Side-chain replacements in a nanobody against V-type ATP synthase subunit F

The target was subunit F of an archaeal V-type ATP synthase.

Target sequence: MNKMAVIGDSETVLPYKAFGFMTFSTTSAECDGIIRKLMSDEEYRIIFIMEEYAEALRDVLKELRASERTFPIVIEVPGIRGSKGNGQEKIKKIVERAVGMDIFSKED

Starting nanobody, numbered sequentially like the target: EVKLVESGGGLVQPGGSLRLSCAASGSISRFFVMGWYRQTPGKQRDLVADIYSDGRKKYGDSVKGRFTISRDNTKNTVYLQMNSLKPEDTAVYYCYGLEPNKGIYWGQGTQVTVSS

Folding the sequences together gives this model.
Amino acid sequence: MNKMAVIGDSETVLPYKAFGFMTFSTTSAECDGIIRKLMSDEEYRIIFIMEEYAEALRDVLKELRASERTFPIVIEVPGIRGSKGNGQEKIKKIVERAVGMDIFSKED
Amino acid sequence: EVKLVESGGGLVQPGGSLRLSCAASGSISRFFVMGWYRQTPGKQRDLVADIYSDGRKKYGDSVKGRFTISRDNTKNTVYLQMNSLKPEDTAVYYCYGLEPNKGIYWGQGTQVTVSS
């Protein structure tokens, strides 16, 4: 119930290992199946998805929003090929924001 | 690095049975879920069955009640028992495993053909 995951291409997900994330390198064609497995496991409180895969995940995210589940919290993150990049500083800010959301969820 | 090798595919008449095996070259305890997908030409892979590390099983709607997934941790093998086979079950069957901090591993596939 306290795991964090990130789903994306290998270059995007790799830096998140340093922040304690379980990484899942995949493609847009496979990512729907992977996130559904993670949601079935219920160990993950936070799941990051590479924003370039968000369209492929539209249906599963809609199902999650319609459910009464509090977790996982799903957050889109920029891919490393994106115009803004995923430098160390940017990743740290993304993680800090997600931790704040997680703390807020624990407090009801 | 773990490799997954399927076996047990073949030609069978409607109503028949086949048992597929997926042998891993290493410990299957590394996967939090293993299972089977199938694919017909021109279509995406469809979920057939999952078995989670905690023993939970899930099945695709079209195979529920006819197929059974199981595993043998001592042989590092996952099985798919397929009963009451129909022509609609004709496909290439792929074993897979999902490893945290890595991703998904696929076998090469084994052909199952159900023909009258």

All structures were predicted, and every judgement of binding was computed from them rather than measured.

1. The first variant had lysine in place of Arg56 and leucine in place of Glu99. Arg56, in CDR2, had hydrogen-bonded to the backbone of target Ser40, while Glu99, in CDR3, only grazed target Phe24. Predicted affinity decreased sharply from that of the starting design, which remained the baseline. No reliable pose emerged, and the effects of the two replacements could not be separated.

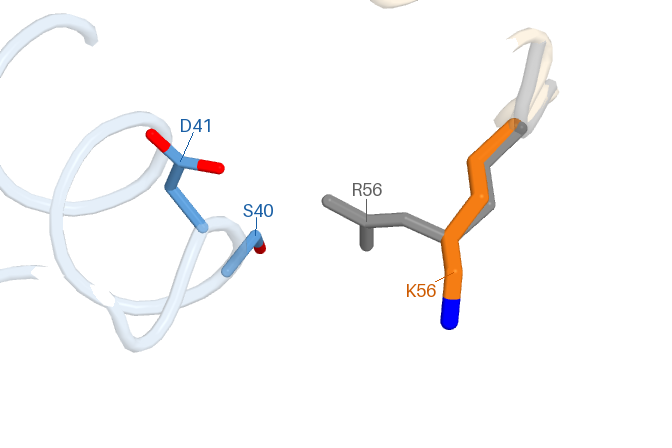
Lysine in place of Arg56, overlaid on the baseline pose near target Ser40 and Asp41, with the old side chain gray, the new one orange and target residues blue. Only one of the repeated predictions is pictured each time, with dashes for its possible hydrogen bonds; a bond that most other predictions lack is treated as absent in the text.

2. Lysine in place of Arg56 was combined with asparagine in place of Ser53 and leucine in place of Ile104. Ser53 (CDR2) had no lasting target contact, and Ile104 (CDR3) brushed target Glu30. This variant was a far poorer predicted binder and could not be placed with confidence. The old contacts did not explain why such mild changes cost so much.

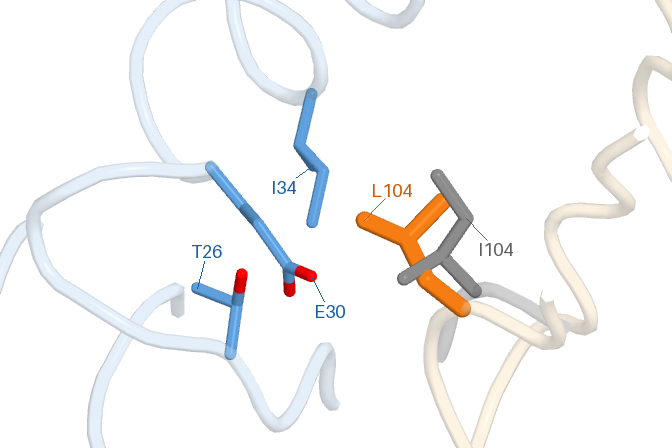
Leucine in place of Ile104, with target Thr26, Glu30 and Ile34.

3. Leucine in place of Phe32 and phenylalanine in place of Gly103 accompanied lysine in place of Arg56. Phe32, in CDR1, had rested against target Phe24, Lys37, Leu38 and Asp41, and Gly103, in CDR3, hardly reached target Ser25. The variant underperformed badly in silico, with no dependable pose. A bulky ring at the glycine position may have strained the loop, although no replacement was isolated.

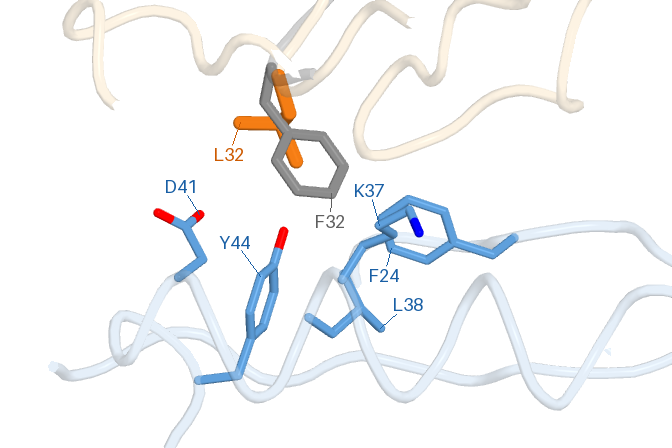
Leucine in place of Phe32, overlaid on the baseline pose beside target Phe24, Lys37, Leu38 and Asp41.

4. Alanine in place of Val33, a CDR1 residue lying against target Lys37, was paired with lysine in place of Arg56. The modelled interface improved, and both replacements entered the baseline. Lys56 kept the hydrogen bond to the backbone of target Ser40. Ala33 only skimmed target Lys37, and the binder's Asp50 stopped packing against that lysine. The smaller side chain perhaps eased crowding, but neither replacement could be credited alone. Lys56 was evidently tolerable, which cast suspicion on its earlier companions.

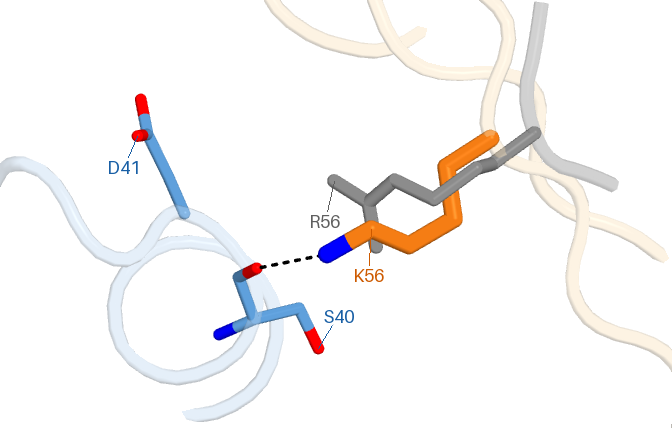
Lysine in place of Arg56, with target Ser40 and Asp41.

5. The next variant carried valine in place of Phe32 and tyrosine in place of Leu98. Leu98, in CDR3, had nestled among target Phe24, Ile34 and Lys37, and Phe32 shared two of those partners. The result was expected to be a much weaker binder, and its pose was uncertain. Valine may have been too short, or tyrosine too large, for this mostly nonpolar patch between the target's strand and helix.

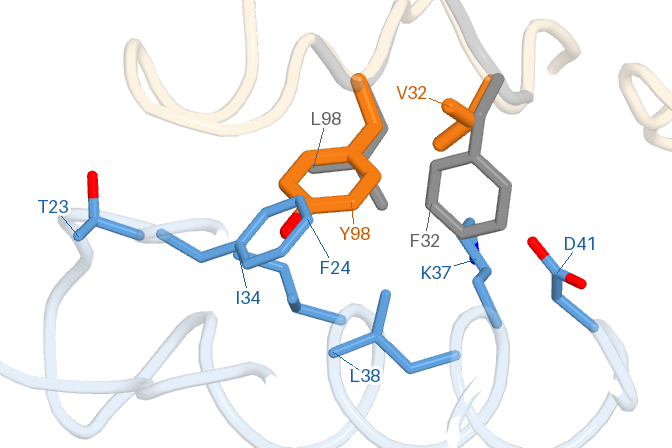
Tyrosine in place of Leu98 and valine in place of Phe32, overlaid on the baseline pose near target Phe24, Ile34 and Lys37.

6. Arginine in place of Phe32 came with glutamine in place of Gly103, changing the ring beside target Phe24 and Leu38 and the glycine near target Ser25. The modelled interface deteriorated severely, leaving no trustworthy pose. A positive charge may have suited neither the nonpolar surface nor the nearby target Lys37, though the loss of glycine could also have mattered.

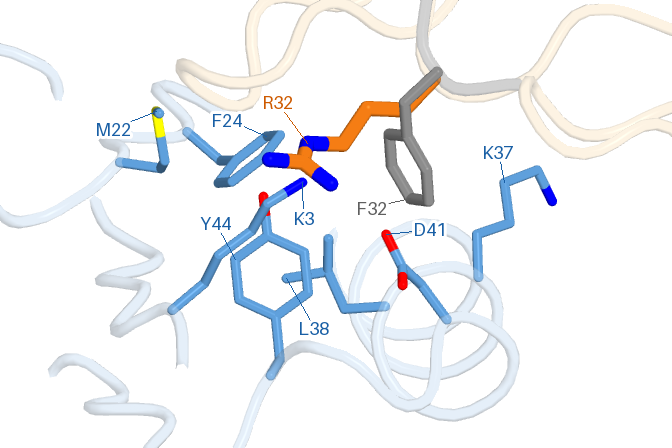
Arginine in place of Phe32, overlaid on the baseline pose among target Phe24, Lys37, Leu38 and Asp41.

7. Isoleucine in place of Lys58 altered a CDR2 residue that had hydrogen-bonded to target Ser40. Predicted affinity fell steeply. Ile58 scarcely met the serine, and an added backbone hydrogen bond between the binder's Lys102 and target Ser25 did not compensate. Since isoleucine's side chain cannot donate a hydrogen bond, the position probably needed a long polar residue.

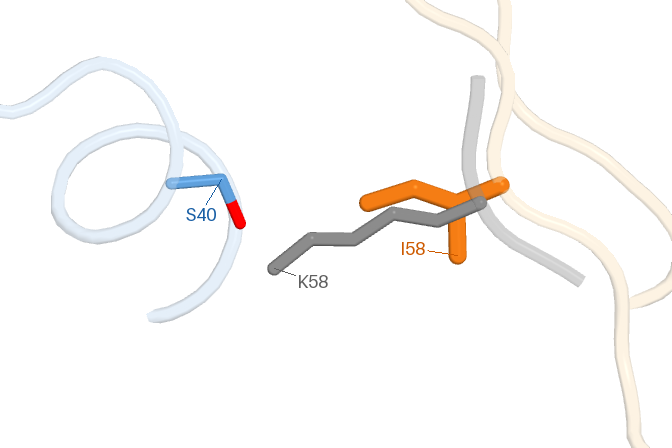
Isoleucine in place of Lys58, with target Ser40.

8. This variant had serine in place of Asp54, leucine in place of Lys57 and leucine in place of Ile104. Neither CDR2 residue had touched the target consistently, whereas Ile104 by now lay against target Ile34. It outperformed the baseline in silico, and all three replacements were kept. Leu104 contacted both target Glu30 and Ile34, Ser54 lightly touched target Asp41, and Leu57 stayed clear. The binder's Phe32 also reached target Tyr44. Broader packing on the helix, or removal of a negative charge near target Asp41, may have helped.

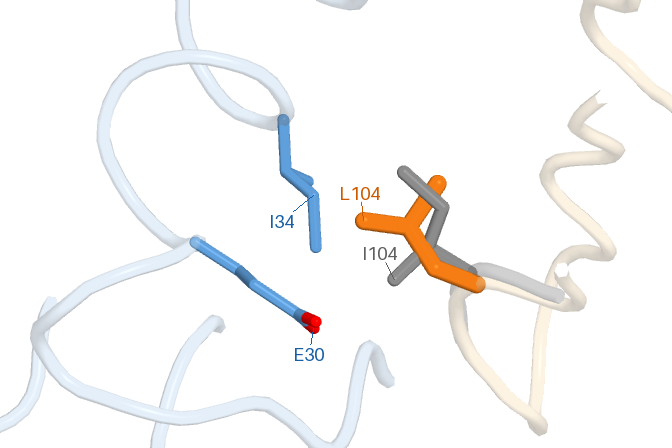
Leucine in place of Ile104, with target Glu30 and Ile34.

9. Tyrosine in place of Lys102 changed a CDR3 residue whose backbone had hydrogen-bonded to that of target Ser25. The variant was a much poorer predicted binder, without a credible pose. Tyrosine could in principle make the same backbone bond, so the contacts offered no explanation; an effect on loop shape was possible.

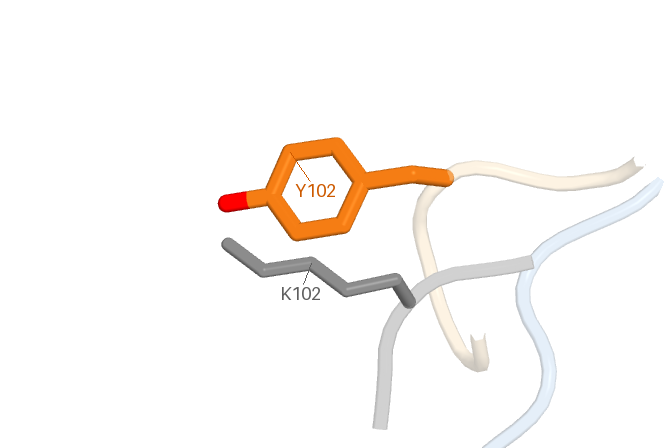
Tyrosine in place of Lys102, with no target residue close enough to be drawn.

10. Arginine in place of Phe32 was tried with proline in place of Tyr96. Phe32 had been touching target Lys37, Leu38, Asp41 and Tyr44, and Tyr96, at the base of CDR3, leaned on target Lys37. A large decrease in predicted affinity followed, and the pose was unresolved. Arginine was again suspect, but proline, lacking both an aromatic ring and a backbone NH, could equally have disrupted the site.

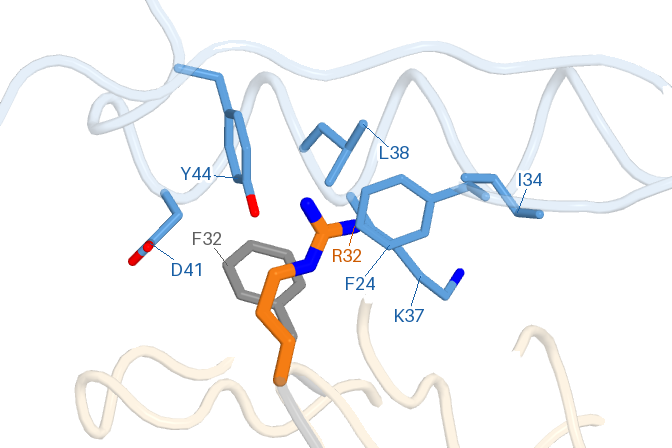
Arginine in place of Phe32, overlaid on the baseline pose near target Lys37, Leu38, Asp41 and Tyr44.

11. Histidine in place of Tyr52 was the sole replacement. This CDR2 tyrosine had covered target Lys37 and Ser40 and hydrogen-bonded to the serine. The variant was expected to be a far weaker binder, and no convincing complex was obtained. The smaller, more polar ring probably could not span the same stretch of helix.

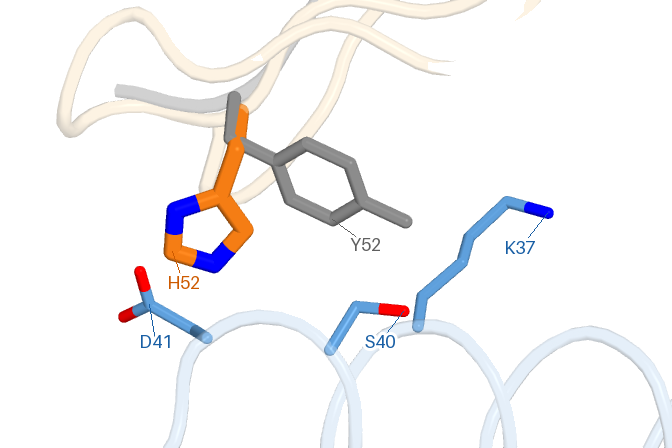
Histidine in place of Tyr52, overlaid on the baseline pose beside target Lys37, Ser40 and Asp41.

12. Aspartate in place of Asn101 modified a CDR3 residue that had contacted target Lys17 and Met22 and bonded to the backbone of target Thr23 through both main chain and side chain. The modelled interface deteriorated greatly. Asp101 formed a salt bridge with target Lys17 and a hydrogen bond to target Thr23, but the original backbone bonds disappeared. Elsewhere the binder's Phe32 gained contact with target Phe24, and Pro100 took over from Lys102 in bonding to target Ser25, while the binder's Leu98 lost target Lys37 and its Trp106 lost target Glu30. Without the amide's hydrogen-bond donor, the loop seemed to have shifted along the target strand.

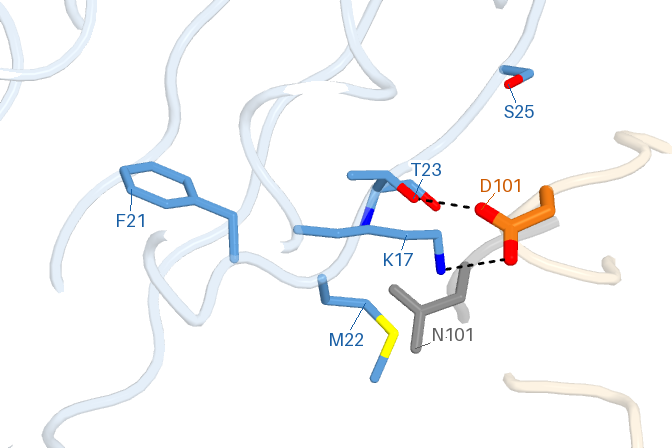
Aspartate in place of Asn101, with target Lys17, Met22, Thr23 and Ser25.

13. Methionine in place of Leu98 and leucine in place of Asn101 altered CDR3's contacts with both the patch around target Ile34 and the strand at target Thr23. The variant underperformed by a wide margin in silico and had no settled pose. Leucine, like aspartate, lacks the amide donor, which may have been decisive, although methionine's share was unknown.

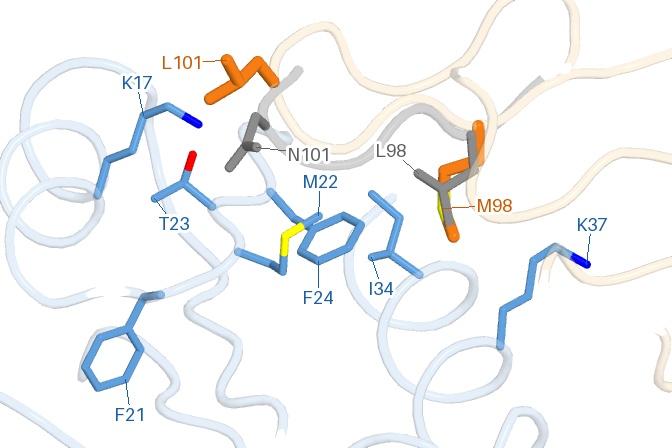
Leucine in place of Asn101 and methionine in place of Leu98, with target Met22, Thr23, Phe24 and Ile34.

14. Leucine in place of Phe32 was tested alone, removing the ring that met target Lys37, Leu38, Asp41 and Tyr44. Predicted affinity increased, and this variant became the baseline. Leu32 sat against target Phe24 and Asp41, and the binder's Lys56 gained a salt bridge to target Glu42. A somewhat smaller hydrophobic residue may have let the nanobody seat better. The poor showing of variant 3 therefore probably reflected Phe103 or the different background.

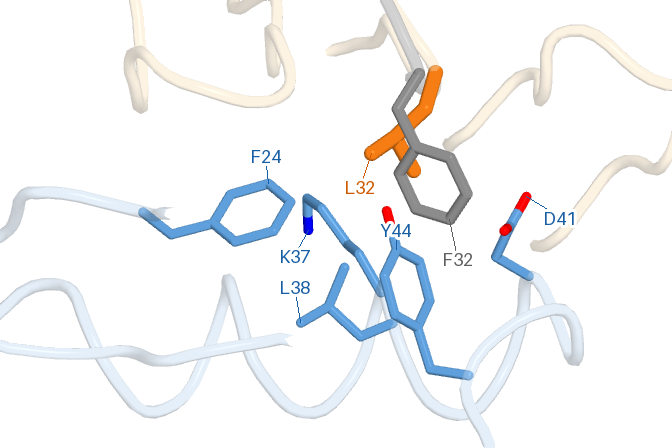
Leucine in place of Phe32, with target Phe24, Lys37, Leu38, Asp41 and Tyr44.

15. Aspartate in place of Tyr96 was joined by tryptophan in place of Pro100. These CDR3 residues had rested on target Lys37 and Phe24, respectively. The product was a far poorer predicted binder, and its placement was unreliable. Either the loss of aromatic cover for the lysine or the exchange of a compact, rigid proline for a large ring could have been responsible.

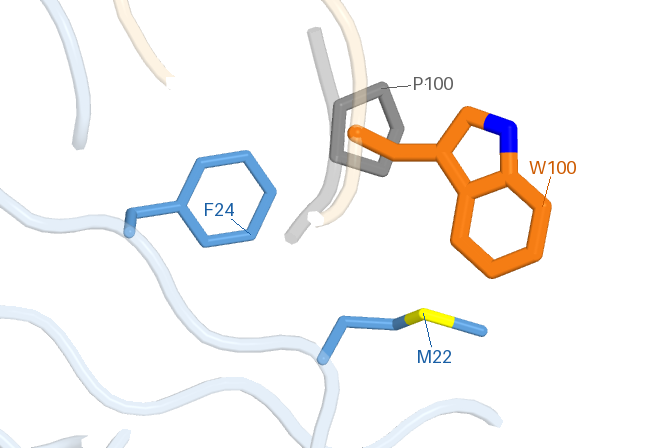
Tryptophan in place of Pro100, overlaid on the baseline pose near target Met22 and Phe24.

16. Phenylalanine in place of Tyr52 was combined with isoleucine in place of Lys58. Tyr52 had lain along target Lys37, Ser40 and Asp41, and Lys58 hydrogen-bonded to the same serine. Predicted affinity dropped heavily, and no clear pose was found. Ile58 had already been costly alone, so the value of the tyrosine hydroxyl remained undetermined.

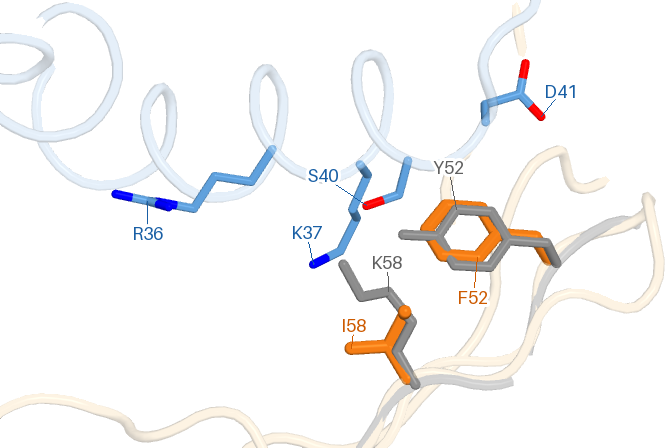
Phenylalanine in place of Tyr52 and isoleucine in place of Lys58, overlaid on the baseline pose near target Lys37, Ser40 and Asp41.

17. Glycine in place of Ala33 removed a methyl group that made only glancing contact with target Lys37. The variant was expected to be a much weaker binder and yielded no dependable pose. So slight a contact hardly explained this; glycine may have made the end of CDR1 too flexible.

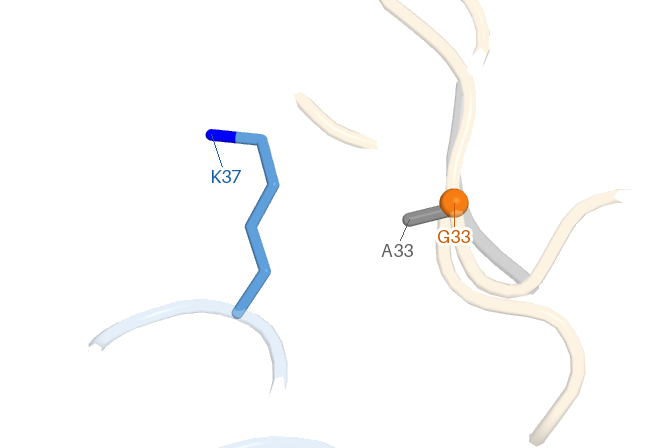
Glycine in place of Ala33, with target Lys37.

18. Alanine in place of Leu98 shortened the side chain lodged among target Phe24, Ile34 and Lys37. The modelled interface deteriorated drastically, and the pose became uncertain. Alanine probably left a gap in the hydrophobic centre of the site. Since the variants with tyrosine or methionine here also fared badly, albeit with other replacements, shape may have mattered as well as size.

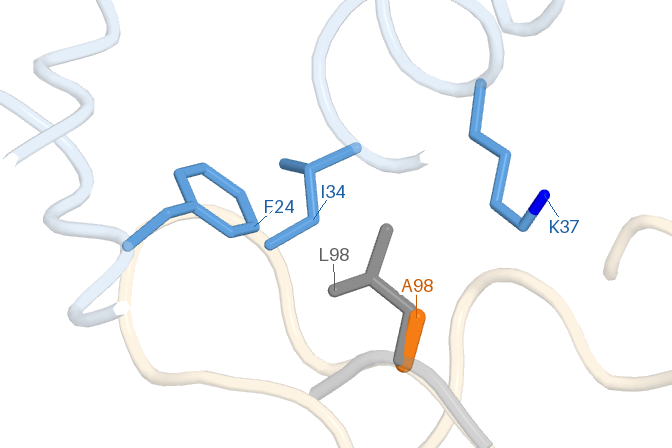
Alanine in place of Leu98, overlaid on the baseline pose among target Phe24, Ile34 and Lys37.

The best design was variant 14, which carried Leu32, Ala33, Ser54, Lys56, Leu57 and Leu104. It was a far better predicted binder than the starting nanobody, and its interface was modelled with confidence.

Final sequence: EVKLVESGGGLVQPGGSLRLSCAASGSISRFLAMGWYRQTPGKQRDLVADIYSSGKLKYGDSVKGRFTISRDNTKNTVYLQMNSLKPEDTAVYYCYGLEPNKGLYWGQGTQVTVSS

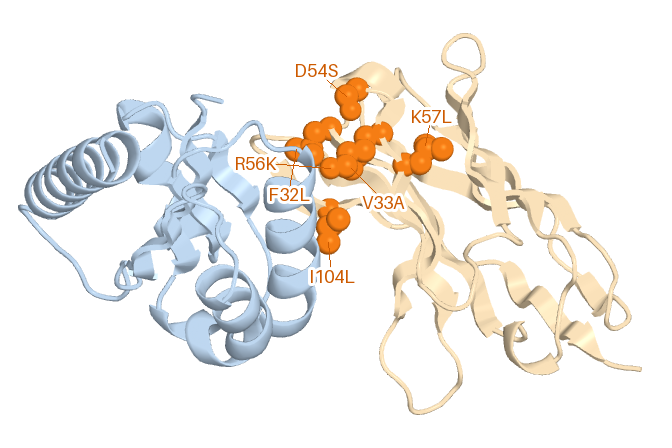
The final complex, with the target pale blue, the binder pale orange and side chains that differ from the start as orange spheres.

The predictions favored medium-sized hydrophobic residues on the patch formed by target Phe24 and Ile34, supplied by the binder's Leu32, Leu98, Pro100 and Leu104. Target Lys37 was enclosed by the binder's Tyr37, Tyr52, Tyr96 and Leu98, with a salt bridge from Asp50 and a small Ala33 alongside. Long hydrogen-bond donors, the binder's Lys56 and Lys58, suited target Ser40, with Lys56 also reaching target Glu42. At the target's strand, the models preferred a neutral amide at binder position 101 and backbone bonds from Asn101 and Lys102 to target Thr23 and Ser25. The binder's framework Trp106 added a hydrogen bond to target Glu30.

The predictions most clearly disfavored binder replacements tested alone: glycine at 33, histidine at 52, isoleucine at 58, alanine at 98, aspartate at 101 and tyrosine at 102. Arginine at 32 and the replacements of Tyr96, Pro100 and Gly103 fared poorly too, but only in combinations. In these models, a new salt bridge did not make up for disturbed backbone pairing with the target's strand.